# Fitting a nanobody to an acidic face of the glycine cleavage system H protein

How do you get a grip on a surface that is already comfortable in water? That was the problem at this site on the bacterial glycine cleavage system H protein. Aspartates and glutamates were spread over its strands, helices and loops, with valines, a tyrosine and a proline among them. Any binder that covered those carboxylates had to make up for the water it displaced.

Here was the target: MNIPQDLKYTQDHEWVRIEGDEATVGITDFAQGELGDIVYIEVETVGESLDKEAVFGTVEAVKTVSDLFLPLSGEIKVFNEELEDSPELVNDDPYDQGWIIKMKISDLSQIEALLTHEGYQAVIS

And here was the starting nanobody, 115 residues long: QLQLVESGGGLVQAGGSMRLSCAASRNIEYMIVGWHRQAPGKQRELVAKINRRRIKYADSVKGRFTISRDNTKNTVYLQMNSLKVEDTAVYYCAAYDVLEREDYWGQGTQVTVSS

Computed backbone of the complex, before any changes:
Amino acid sequence: MNIPQDLKYTQDHEWVRIEGDEATVGITDFAQGELGDIVYIEVETVGESLDKEAVFGTVEAVKTVSDLFLPLSGEIKVFNEELEDSPELVNDDPYDQGWIIKMKISDLSQIEALLTHEGYQAVIS
Amino acid sequence: QLQLVESGGGLVQAGGSMRLSCAASRNIEYMIVGWHRQAPGKQRELVAKINRRRIKYADSVKGRFTISRDNTKNTVYLQMNSLKVEDTAVYYCAAYDVLEREDYWGQGTQVTVSS
Repeated sequence: MNIPQDLKYTQDHEWVRIEGDEATVGITDFAQGELGDIVYIEVETVGESLDKEAVFGTVEAVKTVSDLFLPLSGEIKVFNEELEDSPELVNDDPYDQGWIIKMKISDLSQIEALLTHEGYQAVIS
Repeated sequence: QLQLVESGGGLVQAGGSMRLSCAASRNIEYMIVGWHRQAPGKQRELVAKINRRRIKYADSVKGRFTISRDNTKNTVYLQMNSLKVEDTAVYYCAAYDVLEREDYWGQGTQVTVSS
């Protein structure tokens, strides 16, 4: 089970890579394993500003659909267009090629409440 | 294996319309399906593709072509309106099976637009 130490996490299995006031967001290796084969990712919220924990998109697997929750308040800037042709990247490479959105963070104080890799390890244990 | 069979091509005058069909030999529910074309002396290029609600068109055909699919009939369609001479090409149906991670291509159908 891969849980990179340089990322932040949510209890809903999103990971967050923070670079200043910008963030990249995806789902964890644990989450993709629990969902199984992913066939479609839908994000219709590019350009919108949403509150922390708002649903910003969905992930469709063969037998289930799961909501994606925004880890930090902010504006969704980019959806990963590679996922239009290769949704399996979320299964195969969740922390690199399988990123889902990039966003501008509107409330930096929320970062301290995100889980470290150790806190997230406790969630999936 | 998946077999894709195109139909509906032929000769049409500029400004006219034509509808292409692509019949798949099995269920296409978990596939990204679409149309490509290859004009004489040019490389094959994407025309349109569809996955669930997400549809993408080449800039050269936006507003003139419409892709659709009917999963109950395992069929993909391309409605081509306001045809131009530069739309002359062999049109290929294509599918990417997301689960098997395999690409499939049809034999192609010729579309010729006369001025």

I'll number residues sequentially along each chain, without an antibody numbering scheme. In each trial, a script made a change to the best design so far, which I'll call the reference. Every structure and every shift in binding was computed, and none was confirmed by measurement.

## Trial 1: N51R

Let's begin in the binder's CDR2, where N51 rested against target Y40. Incorporating N51R was predicted to reduce affinity sharply, so the starting design remained the reference.

The variant could not be placed reliably on the target, which left no new contacts to inspect. Arginine might seem a natural partner for an acidic surface, but perhaps this position had no room for so long a side chain.

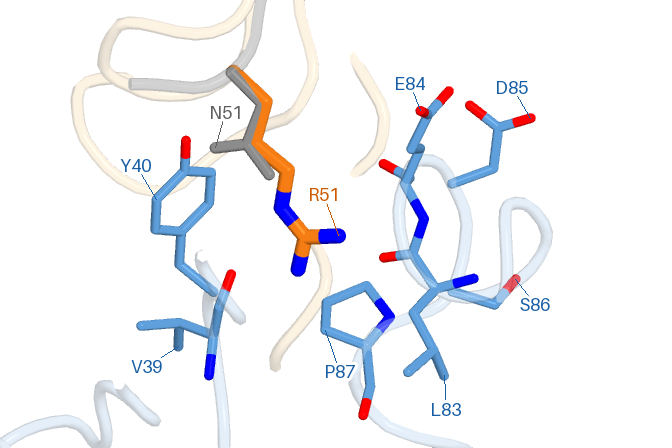
N51R laid onto the earlier design's pose near target V39, Y40, E84 and D85, with the old side chain gray, the new one orange and target residues blue. Throughout, dashed lines are the polar contacts of just the one model drawn; the text follows the consensus of the predictions, so the two can differ.

## Trial 2: R53N

Along the same loop, R53 formed a salt bridge with target E42. Checked in silico, R53N looked like a downgrade and was dropped.

Again, no trustworthy pose emerged. Asparagine is short and neutral, so losing the charge pair with E42 was a plausible cause.

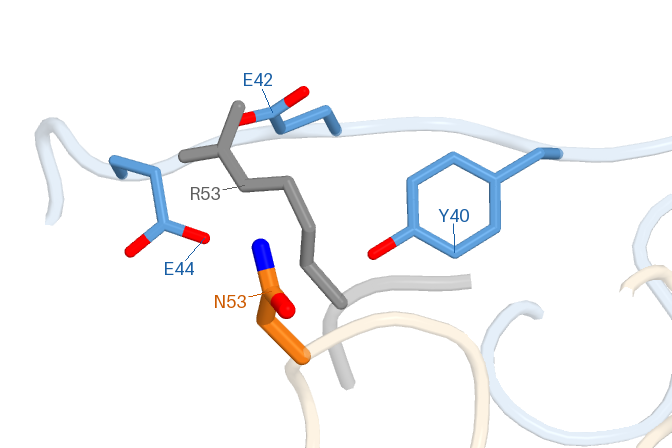
R53N beside target Y40, E42 and E44.

## Trial 3: L99F

Over in CDR3, L99 lay against target D37, V39 and V62. The L99F variant, set against the reference, was predicted to be a far weaker binder, and leucine stayed.

Its position on the target was too uncertain to read. Both side chains are hydrophobic, so I suspect shape: a broad, rigid ring may not have fitted where a branched leucine did.

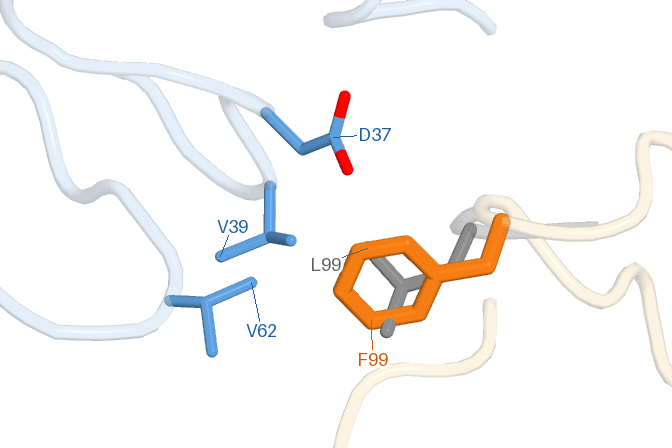
L99F laid onto the earlier design's pose, with target D37, V39 and V62.

## Trial 4: Y96R

Y96, also in CDR3, leaned on target E88 and made a hydrogen bond to it. From what the model said, Y96R likely enhanced binding, and the variant became the reference.

R96 formed a salt bridge with E88 and a hydrogen bond to the backbone of target D85. Arginine carries both a positive charge and hydrogen bond donors, a combination that probably suited this acidic helical stretch better than a neutral tyrosine.

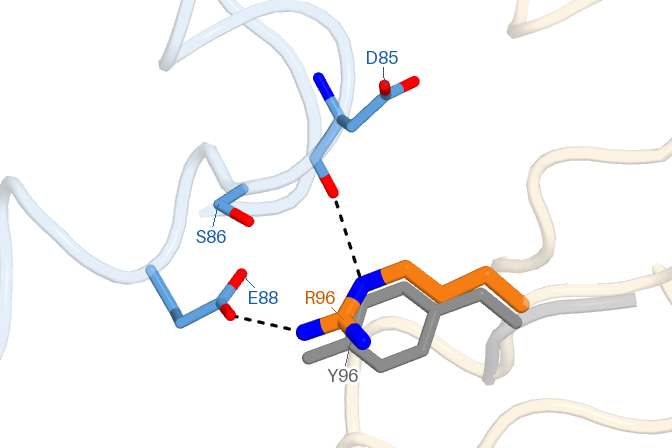
Y96R with target D85, S86 and E88.

## Trial 5: R101K

Nearby, binder R101 lay along target E88 and formed a salt bridge with target D92. For the change to lysine, the computed verdict was weakened binding relative to the reference, so arginine was kept.

Yet K101 preserved both interactions, and the contacts alone did not explain the loss. Arginine's flat guanidinium group may simply have met these residues with better geometry.

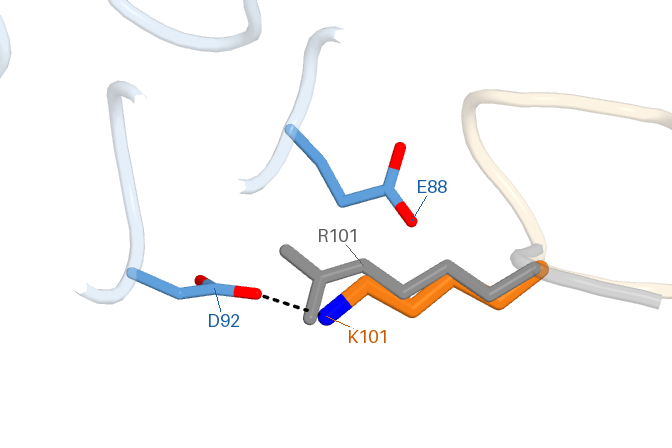
R101K with target E88 and D92.

## Trial 6: I32K

In CDR1, I32 sat against target D85. So here was the deal with I32K: it was predicted to bind much worse, and it went no further.

You might have expected a salt bridge, but the model found no dependable arrangement of the complex. D85 had been paired with binder K49 from the start, so another lysine may have crowded that pair while giving up isoleucine's packing.

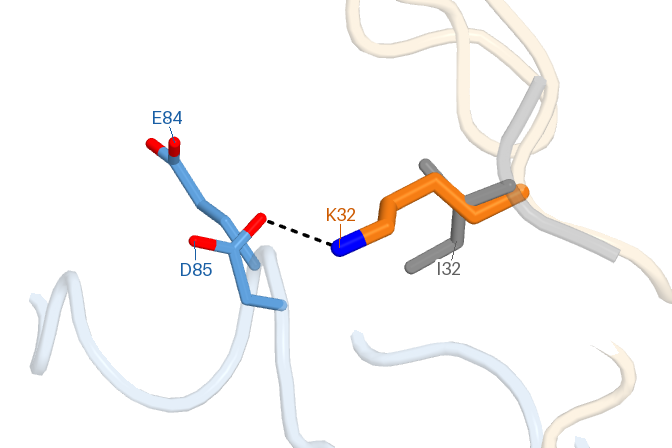
I32K near target E84 and D85.

## Trial 7: Y30V

Also in CDR1, Y30 covered target V39 and V62. Incorporating Y30V was predicted to reduce affinity, and the reference stood.

V30 made no lasting contact with the target, and binder R53 lost a salt bridge that it made to target E60 in the reference. Valine was probably too short to reach the hydrophobic patch.

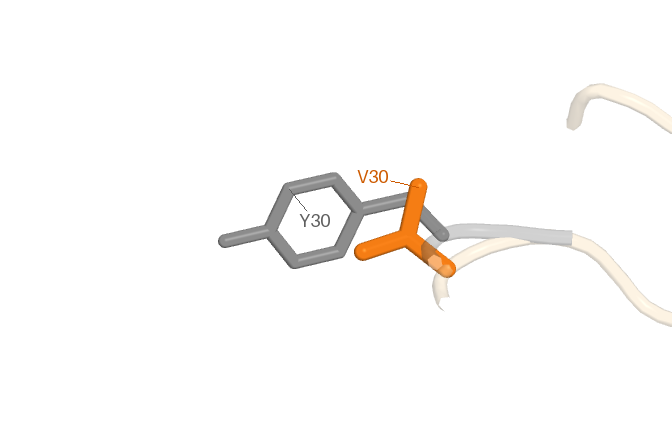
Y30V, with the old binder laid onto the new pose and no target residue close enough to draw.

## Trial 8: R54K

Back in CDR2, R54 touched target Y40 and E84, with a backbone hydrogen bond to Y40 and a hydrogen bond to the backbone of target I41. Checked in silico, R54K looked like an upgrade, and it joined Y96R in the reference.

Of those interactions, K54 kept only the packing against Y40, so the contacts did not account for the gain. Perhaps the slimmer lysine let the loop settle with less strain. Notice that the busier side chain was not the favored one.

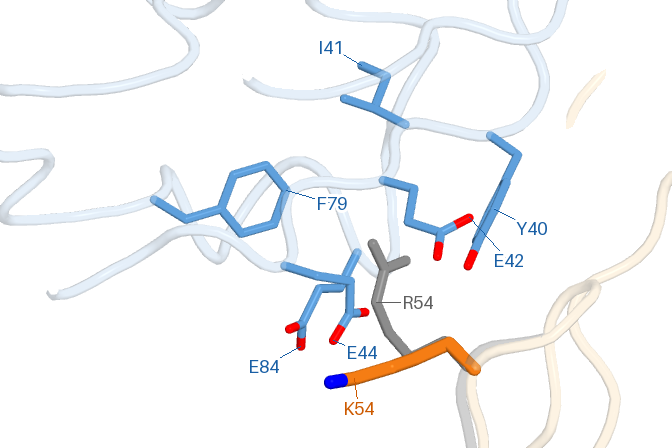
R54K among target Y40, I41, F79 and E84.

## Trial 9: R53K

Next door, binder R53 now formed salt bridges with both target E42 and E60. The R53K variant, set against the reference, was modelled as a far weaker binder and was discarded.

K53 held E42 but let go of E60, and a new hydrogen bond from binder N51 to the backbone of target E84 evidently did not compensate. Arginine's broad charged end could probably span the glutamates in a way that lysine's could not. The same change had thus gone opposite ways at neighboring positions.

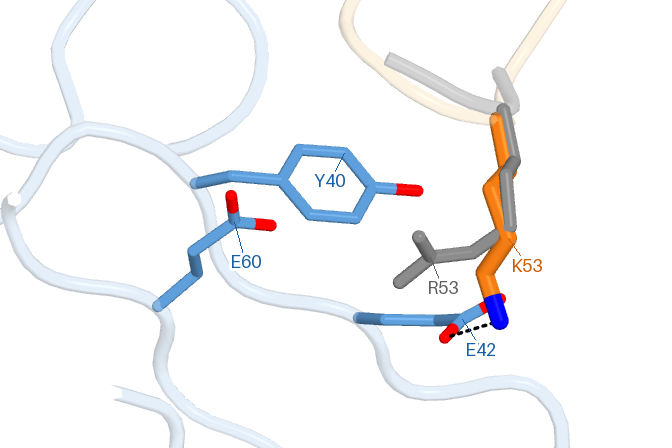
R53K with target Y40, E42 and E60.

## Trial 10: V98P

In CDR3, V98 nestled against target V39 and P87. From what the model said, V98P likely diminished binding, so it was not carried forward.

P98 kept those partners and also reached target E88. Elsewhere, though, binder Y30 came off target V62, and binder R96 lost its hydrogen bond to the backbone of target D85. Proline restricts the main chain, and it may have bent CDR3 enough to shift how the nanobody sat.

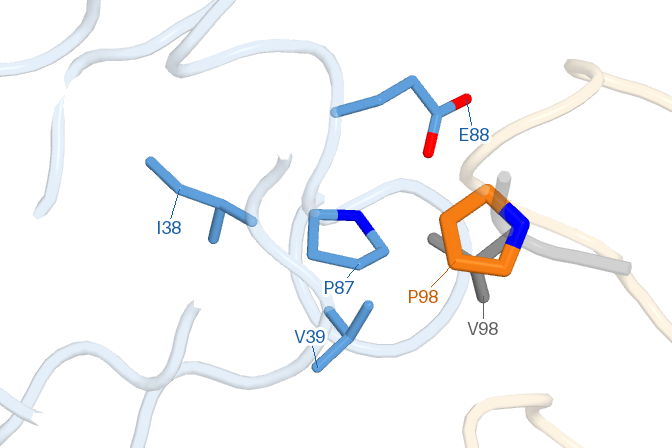
V98P with target I38, V39, P87 and E88.

## Trial 11: Y30V

Y30V came up again, now on a reference containing K54, where Y30 still lay over target V39 and V62. The computed call was weakened binding, and tyrosine stayed.

Once more, V30 found no stable partner. Binder N51 gained a hydrogen bond to the backbone of target E84, while binder L99 lost touch with V39. Seeing the same outcome in a second background strengthened the idea that valine lacked reach.

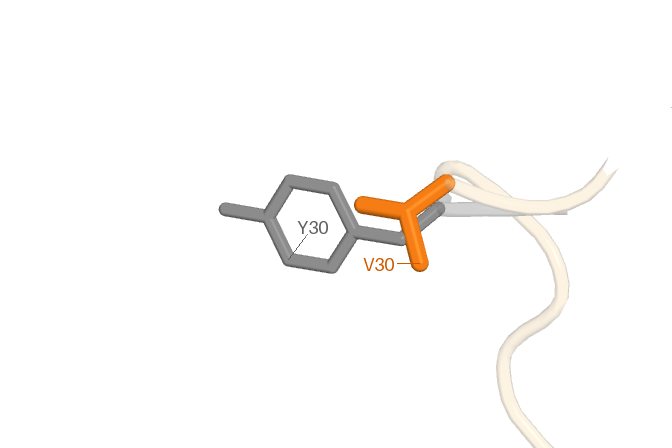
Y30V, with the old binder superimposed on the new pose and no target residue near enough to show.

## Trial 12: R101Q

Binder R101 still rested on target E88 and paired with target D92. Here was the story with R101Q: it was predicted to bind far worse, leaving the reference unchanged.

Q101 stayed against E88, but the salt bridge was gone. Binder V98 also lost contact with target V39, while binder N51 picked up the hydrogen bond to the backbone of target E84. Removing a positive charge beside these acids probably contributed to the drop.

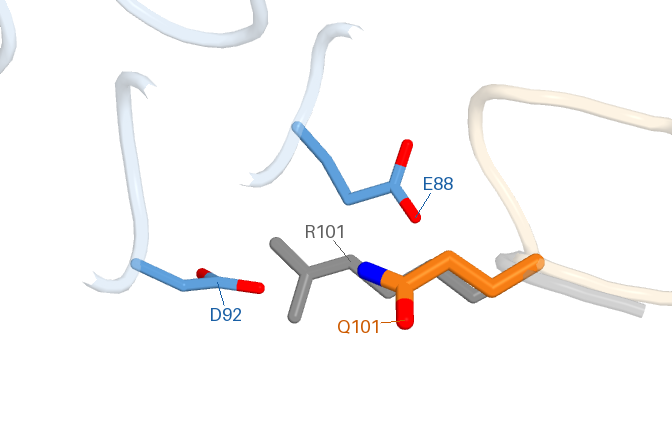
R101Q beside target E88 and D92.

## Trial 13: V98I

Now back to binder V98 and its partners, target V39 and P87. Incorporating V98I was predicted to boost affinity, and this variant became the reference, retaining Y96R and R54K.

I98 touched the same residues, although binder L99 no longer met V39. No new partner explained the gain. Isoleucine keeps valine's branching and adds a carbon, so it may have filled this nonpolar space more fully without proline's constraint on the backbone.

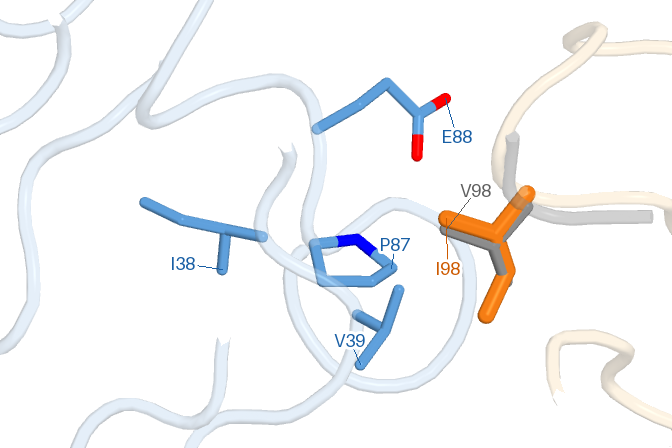
V98I with target I38, V39, P87 and E88.

## Trial 14: Y30L

Here leucine replaced binder Y30, whose ring lay on target V39 and V62. Checked in silico, Y30L looked like a major downgrade and was set aside.

L30 only grazed the valines. Being hydrophobic was apparently not enough without tyrosine's reach and flat face, though the contacts did not explain why leucine cost more than valine had.

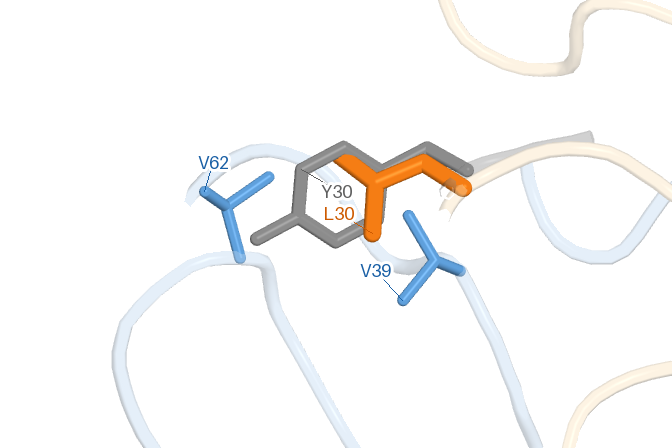
Y30L with target V39 and V62.

## Trial 15: L99H

In this reference, binder L99 touched target D37 and V62. The L99H variant, set against it, was predicted to be a much weaker binder and was not kept.

H99 retained D37, reached target E88 and made a hydrogen bond to the backbone of target I38, but it left V62. Meanwhile binder I98 gained packing against E88 and binder R101 lost it. The polar ring seemed to rearrange CDR3's contacts at the expense of a hydrophobic one. Together with L99F, this suggested a position better suited to leucine's shape than to a ring.

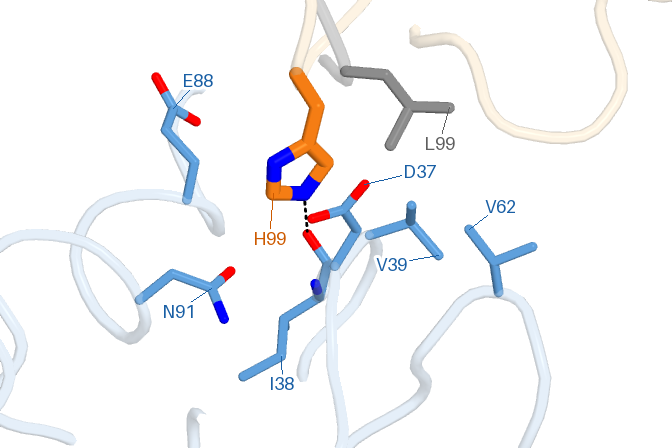
L99H among target D37, I38, V39, V62 and E88.

## Trial 16: Y30W

Tryptophan then took the place of binder Y30, over target V39 and V62. According to the model, Y30W likely diminished binding, and the reference held.

W30 still covered both valines, so there was no missing partner to blame. The larger ring may have fitted less neatly, or tyrosine's hydroxyl may have been useful.

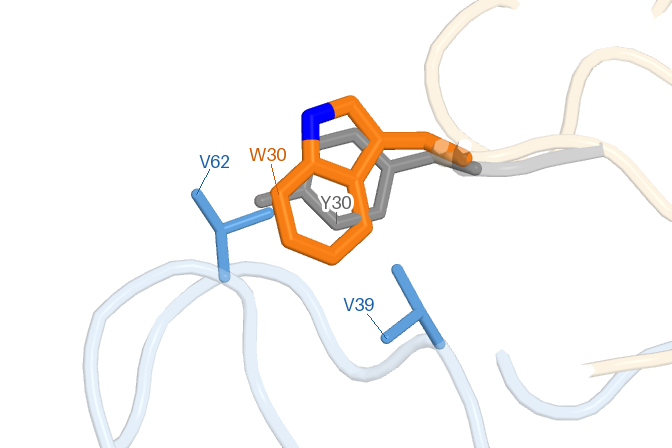
Y30W with target V39 and V62.

## Trial 17: R101S

This change put serine in place of binder R101, which touched target E88 and bridged to target D92. The predicted verdict was weakened binding relative to the reference, so arginine remained.

S101 merely brushed E88 and had no link to D92, consistent with a loss of both length and charge. Why it cost less than glutamine had was not clear from the contacts.

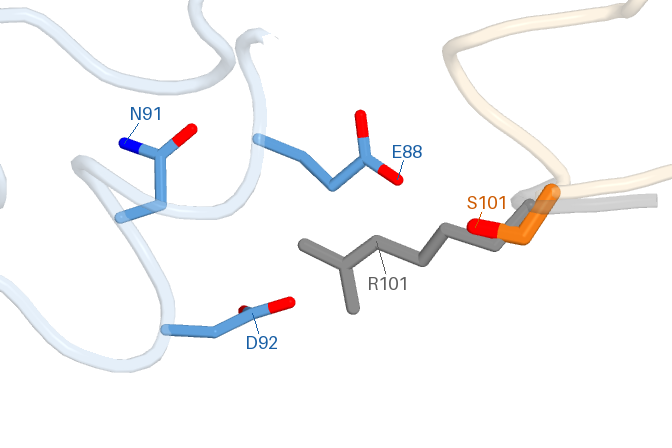
R101S with target E88, N91 and D92.

## Trial 18: R101Y

Tyrosine was also tried in place of binder R101, against the same target E88 and D92. So here was the deal with R101Y: it was predicted to bind far worse, and it was rejected.

Y101 lay against E88 and even made a hydrogen bond to D92. That neutral bond was apparently a poor substitute for a salt bridge, echoing binder position 96, where arginine had also been favored over tyrosine.

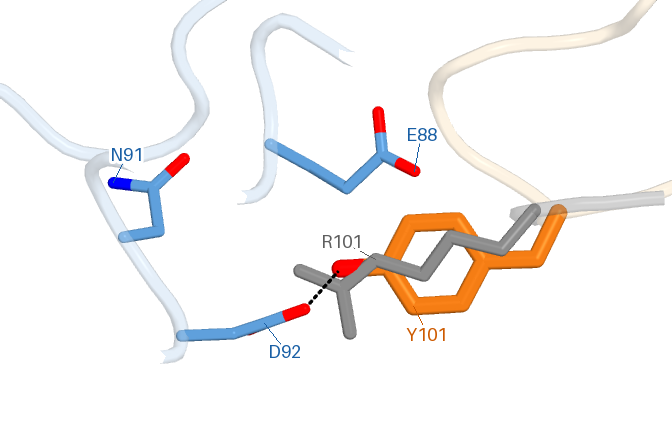
R101Y with target E88, N91 and D92.

## Y96R, R54K and V98I together

The best design overall was the one from trial 13: QLQLVESGGGLVQAGGSMRLSCAASRNIEYMIVGWHRQAPGKQRELVAKINRRKIKYADSVKGRFTISRDNTKNTVYLQMNSLKVEDTAVYYCAARDILEREDYWGQGTQVTVSS

With these three changes, it was predicted to bind far better than the starting nanobody, and its interface was modelled with confidence. In that structure, binder K54 and K56 both formed salt bridges with target E84, although K54 had shown no such bridge when first introduced.

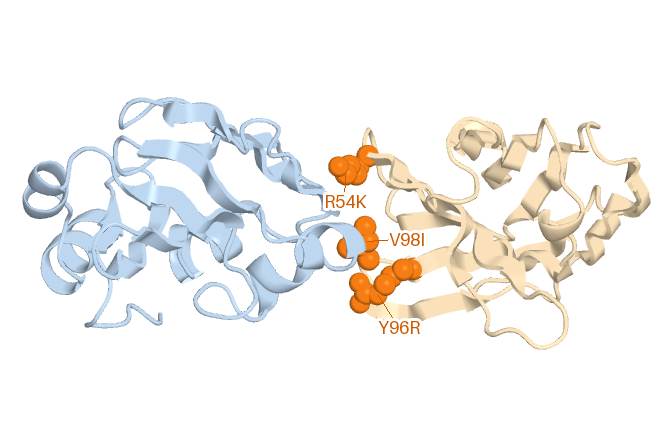
The whole final complex, with the target pale blue, the binder pale orange and the side chains from Y96R, R54K and V98I as orange spheres.

So what did this target want from a binder? The predictions favored well-placed positive charges: binder R53 spanning target E42 and E60, R96 engaging target E88 and the D85 backbone, and R101 reaching target D92. Arginine was preferred to lysine at positions 53 and 101, and lysine to arginine at 54. Binder K49, R52 and K56 also paired with target acids, but were never varied.

For the nonpolar patch, the predictions favored closely matched shapes: tyrosine at binder position 30 over target V39 and V62, isoleucine at 98 against target V39 and P87, and leucine at 99 against target V62 and neighboring D37.

They argued against valine, leucine or tryptophan at binder position 30, proline at 98, aromatic rings at 99, and neutral replacements at 53 or 101. They also went strongly against lysine at 32 and arginine at 51. Even on so acidic a surface, added positive charge seemed to help only where the side chain had the room and the reach to use it.